The target is a GerMN domain-containing protein from Thermomonosporaceae.

Target sequence: MRRPRGIAPIMVAALLAAGCGIRPTGVVGAGDRPTVGARTGPITVYLVQGDLLVQSVRPGLPGHPYHALTQLGMPPTAHERARGLHSEIPVRSIVARADRHRPDEVSFEVEGDMITLRGLRRRGWTRLAQGQVVCTAAAIPGIAQVTLLFDDGSGAFLVCDNFSDLLSGPA

Starting binder sequence: NPEYYYILALGYYIYYVLDGQTDITDEEVEVVEEIFRQAFKYTSDPQERRNLRKFYREFREVVERR

Modelled complex:
Amino acid sequence: MRRPRGIAPIMVAALLAAGCGIRPTGVVGAGDRPTVGARTGPITVYLVQGDLLVQSVRPGLPGHPYHALTQLGMPPTAHERARGLHSEIPVRSIVARADRHRPDEVSFEVEGDMITLRGLRRRGWTRLAQGQVVCTAAAIPGIAQVTLLFDDGSGAFLVCDNFSDLLSGPA
Amino acid sequence: NPEYYYILALGYYIYYVLDGQTDITDEEVEVVEEIFRQAFKYTSDPQERRNLRKFYREFREVVERR
Repeated sequence: MRRPRGIAPIMVAALLAAGCGIRPTGVVGAGDRPTVGARTGPITVYLVQGDLLVQSVRPGLPGHPYHALTQLGMPPTAHERARGLHSEIPVRSIVARADRHRPDEVSFEVEGDMITLRGLRRRGWTRLAQGQVVCTAAAIPGIAQVTLLFDDGSGAFLVCDNFSDLLSGPA
Repeated sequence: NPEYYYILALGYYIYYVLDGQTDITDEEVEVVEEIFRQAFKYTSDPQERRNLRKFYREFREVVERR
């Protein structure tokens, strides 16, 4: 029997993102929203506030949930920064394929319920940065575990719960 | 949500530019163009506007090479 009930920060983060003042219909009067039929599927990224990991829920393309990792490799939005969120991700991009030939690039592959990230330099990958990628990946539907492979040949098999001390502050 | 279109434009940039999906139809081009128009309309942050210009330029390169 699987034991997923100890990892429910996804539900809390979804509620927090909904509570951030985003109103799907409340902006219509302030600016015209096109009716061109674009569809979205929400994705979750983990950012940093102080010394803690905090979820941010964003629109994403339906059927492309792994874009959460690529978006995480980019700077936080102005709205996220206004909330006091930053990123400790120390690379310029996180990509699903390595064919772009960038030296400061992390790549990832998906195999079943596992995501493997490759090309992490030991220098610069703080525990918060590792938590950002591991928890962002684990928030993707169908992903249960994450492997980080560092450029020195070392690696770690991780789940978001390995960073649970960073997910909650003092009550 | 004023940043809805910025993030959605980023999503299409990832799909067509970073992921290299080059089979884009004229109808899909029109959808993405409208998303960028709205993103430029509602995005005021200078860094995000610079990012949008880069994303759109690279998207247009994909469209012109199809």

All structures here are computer models, and every effect on binding is predicted from them rather than measured.

## Trial 1: p.Tyr42Phe

Engineered into the starting design, which serves as the first reference, p.Tyr42Phe is predicted to preserve binding. Neither ring at this helix 2 position keeps a contact with the target, which may be why the hydroxyl is dispensable. The binder shifts, bringing its Tyr12 against target Pro34. The replacement is not kept.

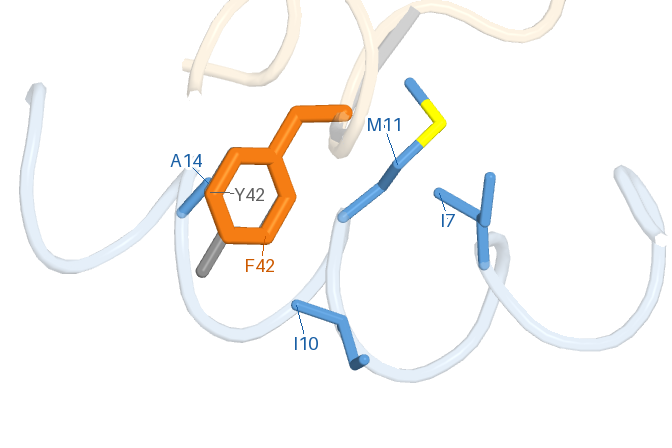
Close-up of p.Tyr42Phe with the old binder overlaid on the new pose, showing the old side chain in gray, the new in orange, and target Ile7, Ile10, Met11 and Ala14 in blue. In every panel, a dashed line is a polar contact in that particular model; the text goes by what most predictions agree on, which may be fewer bonds.

## Trial 2: p.Ile7Glu

In the model, the p.Ile7Glu variant seems to bind less strongly than the reference. Binder Ile7, in helix 1, lies against target Arg58, Pro59 and Thr77. Glutamate keeps these neighbours but brings a negative charge near target Glu80. Repulsion and the loss of a hydrophobic side chain probably both contribute, and Ile7 stays.

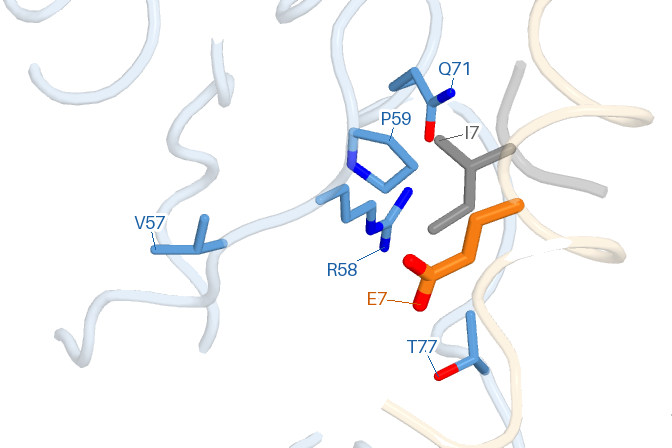
The p.Ile7Glu site with target Arg58, Pro59 and Thr77.

## Trial 3: p.Tyr12Trp

Our model estimates that p.Tyr12Trp leaves binding about the same. From helix 1, tyrosine touches target Leu61, while the larger indole also reaches target Pro34 and Val36. The extra nonpolar contact brings no evident gain, so the reference stands.

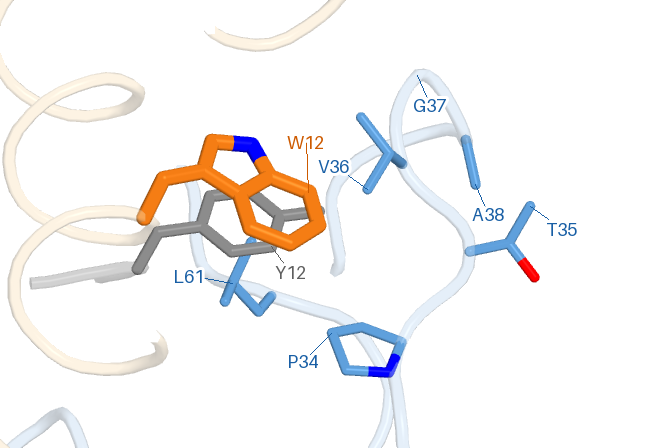
The p.Tyr12Trp replacement beside target Pro34, Val36 and Leu61.

## Trial 4: p.Asp19Leu

What p.Asp19Leu does to predicted binding is weaken it. Binder Asp19, in helix 1, hydrogen-bonds to target His67 and, through its backbone, to target Arg97. In the shifted complex, leucine makes neither bond and only grazes target Val95. Losing these polar contacts is the likely cost, and aspartate is retained.

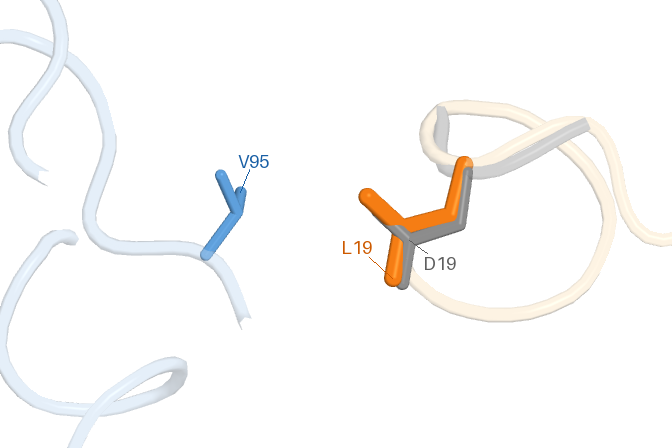
View of p.Asp19Leu and target Val95, with the old binder superimposed on the new pose.

## Trial 5: p.Tyr13Val

Built from the reference, the p.Tyr13Val variant is computed to be the weaker binder and is set aside. Neither residue at this helix 1 position engages the target consistently, so the contacts do not explain the result. Valine, smaller and less suited to helices, might support the binder's fold less well.

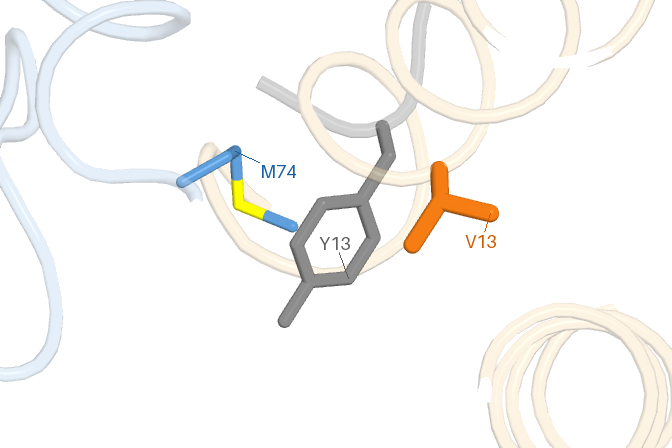
The p.Tyr13Val site with target Met74.

## Trial 6: p.Asn51Tyr

Once p.Asn51Tyr is made, the modelled interaction is strengthened. Asparagine in helix 3 has no lasting target contact, whereas tyrosine rests on target Met74 and Pro75, nonpolar residues that plausibly suit an aromatic ring.

As the binder resettles, its Tyr12 meets target Pro34 and its Val31 meets target Val36. Its Glu3 loses a hydrogen bond to the backbone of target His79, and its Tyr15 leaves target Leu61. This variant becomes the reference.

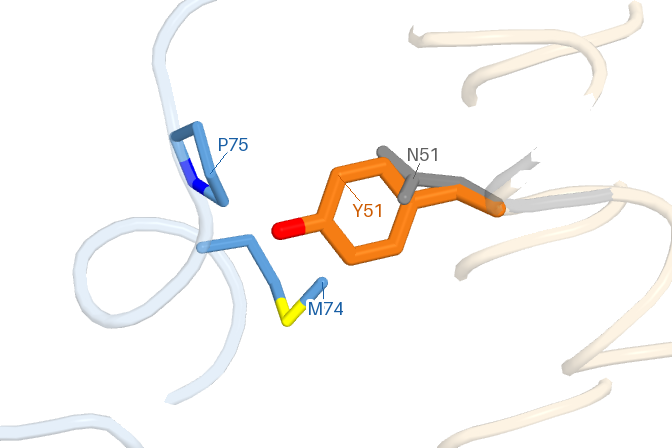
View of p.Asn51Tyr with target Met74 and Pro75, the old binder overlaid on the new pose.

## Trial 7: p.Asp19Leu

Introduced into the reference that now carries Tyr51, p.Asp19Leu is predicted to loosen binding. This time leucine does lie against target His67, but its side chain cannot supply the hydrogen bond that aspartate makes there. Binder Tyr4 also parts from target Thr40. Both trials at position 19 suggest a preference for the polar residue, and Asp19 stays.

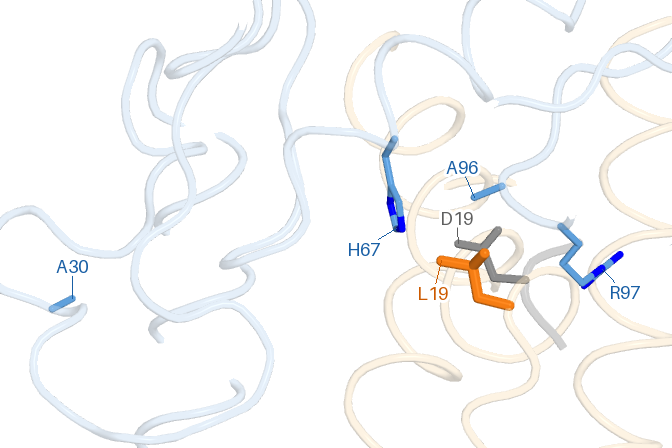
The p.Asp19Leu site with target His67, Ala96 and Arg97.

## Trial 8: p.Leu18Phe

The p.Leu18Phe variant appears, by prediction, to bind less strongly than the reference. The backbone of binder Leu18, in helix 1, hydrogen-bonds to target Arg97. With phenylalanine, that bond gives way to contact with target Thr70. The bulkier ring may push this part of the helix out of position, and it is not adopted.

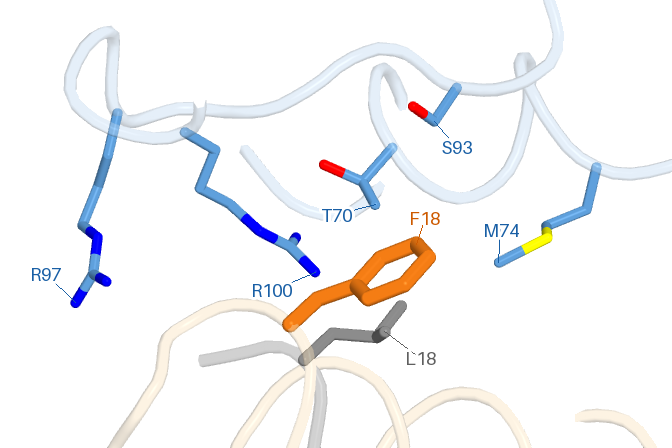
The p.Leu18Phe replacement among target Thr70, Met74 and Arg97.

## Trial 9: p.Glu30Ile

Our model estimates that p.Glu30Ile makes no real difference to binding. This helix 2 position has no persistent target partner before or after, so the added hydrophobicity seems to have nothing to act on. The reference is unchanged.

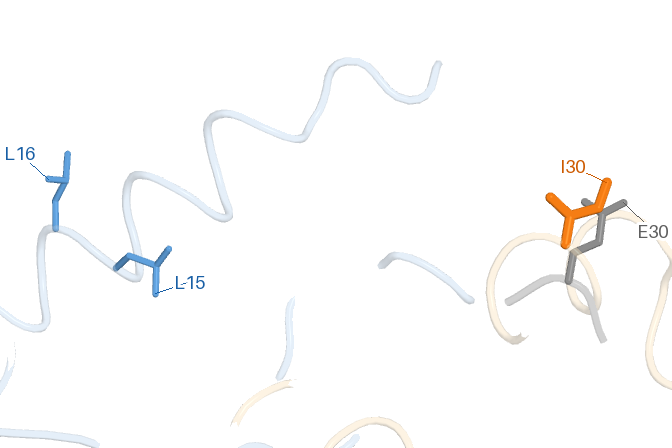
The p.Glu30Ile site with target Leu15 and Leu16.

## Trial 10: p.Asp45Tyr

The expected effect of p.Asp45Tyr is to leave binding much as it is. Asp45, in a binder loop, touches target Ala78 and forms a salt bridge with target Arg81. Tyrosine keeps only the Ala78 contact, and binder Glu48 no longer packs against that alanine. The salt bridge thus appears nonessential, but with no gain the replacement is dropped.

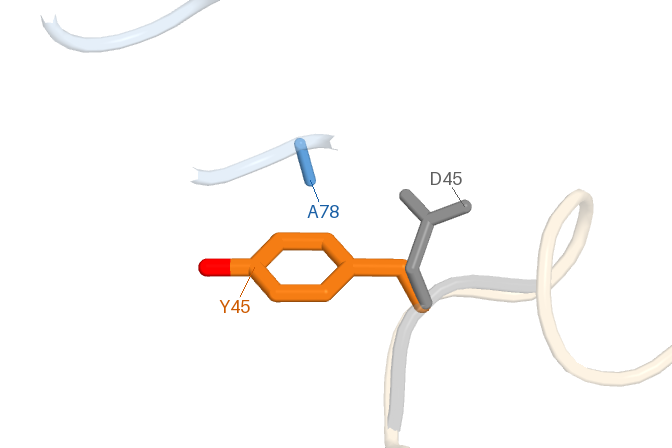
View of p.Asp45Tyr and target Ala78, with the old binder superimposed on the new pose.

## Trial 11: p.Glu48Asp

Derived from the reference, the p.Glu48Asp variant is predicted to bind neither more nor less tightly. Both acids, in helix 3, touch target Thr77 and Ala78 and hydrogen-bond to the Ala78 backbone. Aspartate adds a salt bridge to target Arg81, but binder Gln47 trades its hydrogen bond to that arginine for simple packing, and binder Tyr51 loses touch with target Met74. These changes may cancel, and Glu48 remains.

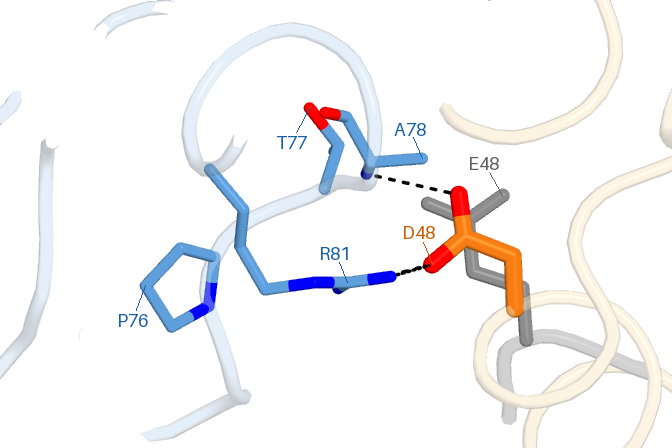
The p.Glu48Asp site with target Thr77, Ala78 and Arg81.

## Trial 12: p.Ile7Leu

With p.Ile7Leu in place, the computed interaction is stronger. Leucine meets the same target residues as isoleucine, Arg58, Pro59 and Thr77, while binder Val31 leaves target Val36, so the contacts alone do not account for the gain. Leucine branches farther from the backbone and may fit the site or stabilize helix 1 better. Leu7 joins Tyr51 in the reference.

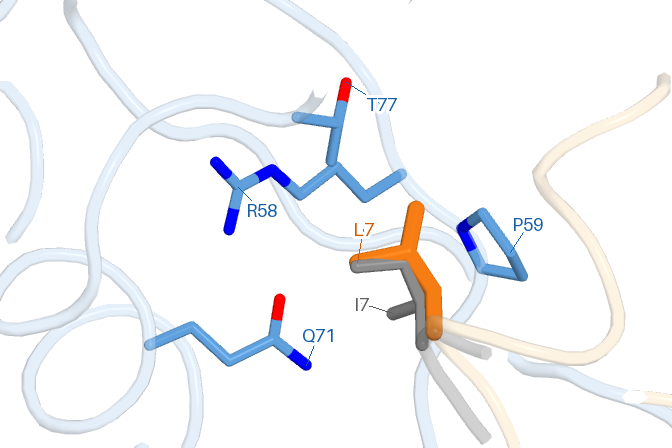
The p.Ile7Leu replacement beside target Arg58, Pro59, Gln71 and Thr77.

## Trial 13: p.Gly11Asp

Engineered into the reference, p.Gly11Asp tightens predicted binding. Binder Gly11, in helix 1, only brushes target Leu61 and His67. Aspartate settles against target Gly60 and Leu61 and hydrogen-bonds to target His67 and Gln71. It probably fills space that glycine leaves empty while offering a carboxylate to nearby donors. The backbone bond from binder Leu18 to target Arg97 is lost, apparently at an affordable cost. Asp11 is carried forward.

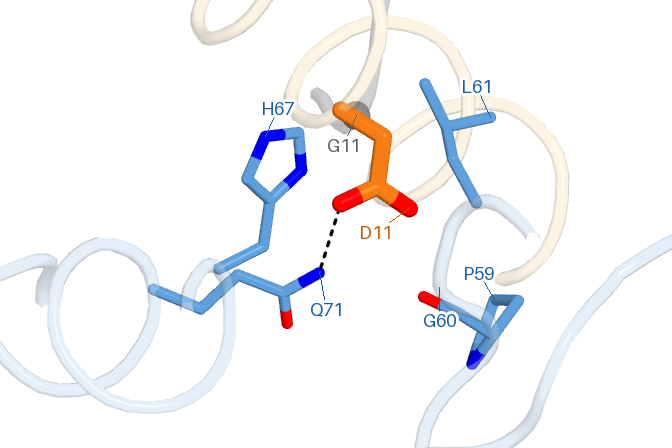
The p.Gly11Asp site with target Gly60, Leu61, His67 and Gln71.

## Trial 14: p.Tyr51Phe

As modelled, the p.Tyr51Phe variant seems to bind about as strongly as the reference. Either side chain reaches from helix 3 to target Met74 and Pro75, suggesting that the ring matters more than its hydroxyl. Tyr51 is kept.

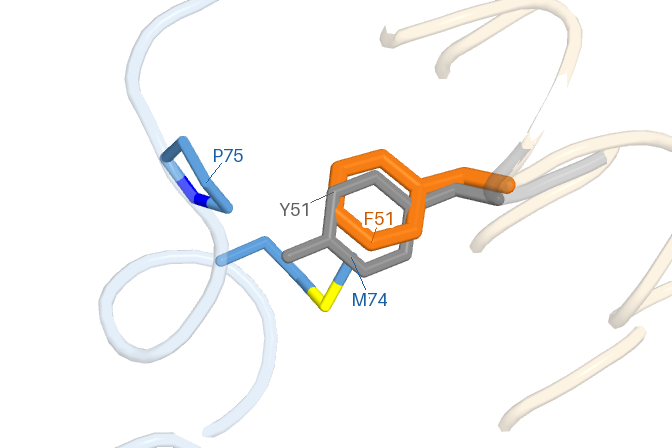
The p.Tyr51Phe replacement beside target Met74 and Pro75.

## Trial 15: p.Ile24Leu

Our model estimates that p.Ile24Leu does not appreciably change binding. Although the binder repositions, neither isomer holds a target contact from this loop, consistent with a site outside the interface. The reference stands.

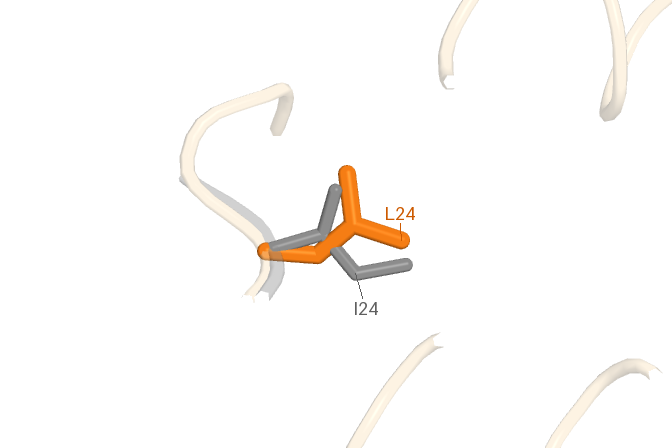
View of p.Ile24Leu with the old binder overlaid on the new pose and no target residue near enough to draw.

## Trial 16: p.Ile14Val

What p.Ile14Val is expected to do to binding is weaken it. Both side chains reach from helix 1 to target His67 and Thr70, and in the variant binder Tyr15 also meets His67. Valine is a carbon shorter and may fill the site less snugly. Ile14 is retained.

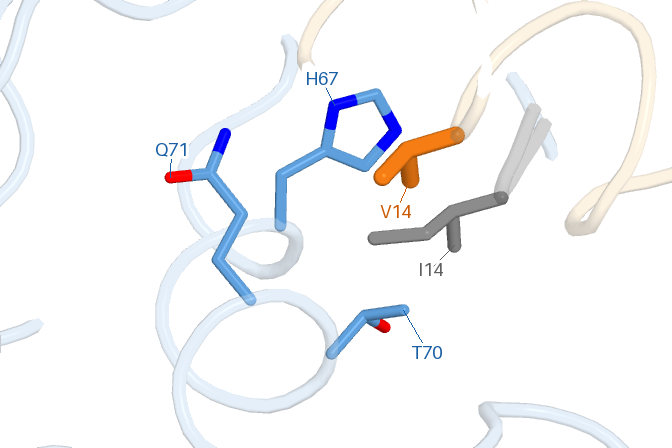
The p.Ile14Val site with target His67, Thr70 and Gln71.

## The final design

The best design combines p.Ile7Leu, p.Gly11Asp and p.Asn51Tyr. It is predicted to bind far better than the starting design, and its interface is modelled with confidence.

Final binder sequence: NPEYYYLLALDYYIYYVLDGQTDITDEEVEVVEEIFRQAFKYTSDPQERRYLRKFYREFREVVERR

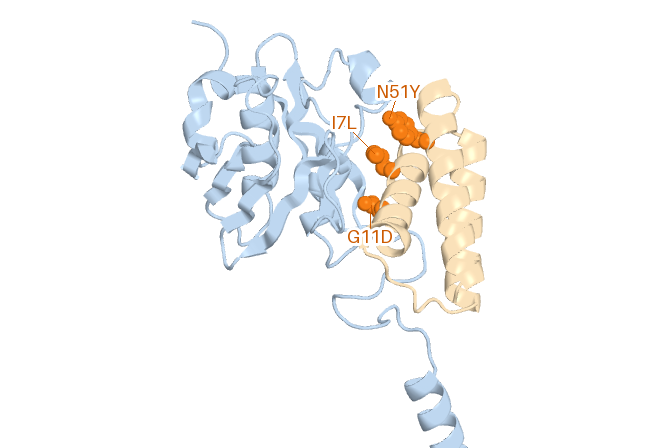
The whole final complex, with the target in pale blue, the binder in pale orange and the side chains that differ from the start as orange spheres.

## What the predictions favor

Binder helix 1 carries most of the interface. The predictions favor leucine at position 7 against target Arg58, Pro59 and Thr77, aspartate at 11 to bond with target His67 and Gln71, and isoleucine over valine at 14 against target His67 and Thr70. In helix 3, they favor an aromatic ring at 51, tyrosine or phenylalanine, over target Met74 and Pro75.

Binder positions 12, 45 and 48 touch the target but tolerate the replacements tried. Binder Glu3, Tyr4, Tyr6, Leu10, Tyr15 and Phe55 complete the interface, though their preferences are untested. The replacements at 24, 30 and 42, which lack stable target contacts, offer no predicted benefit.

The predictions disfavor glutamate at binder position 7, near target Glu80, as well as valine at 13 or 14 and phenylalanine at 18. They also disfavor leucine at 19, although both of those trials precede Asp11, and Asp19 is not among the final contacts. Extra contact alone is not enough: the favored side chains are nonpolar where they meet the target's prolines and Met74, and able to hydrogen-bond where position 11 faces His67 and Gln71.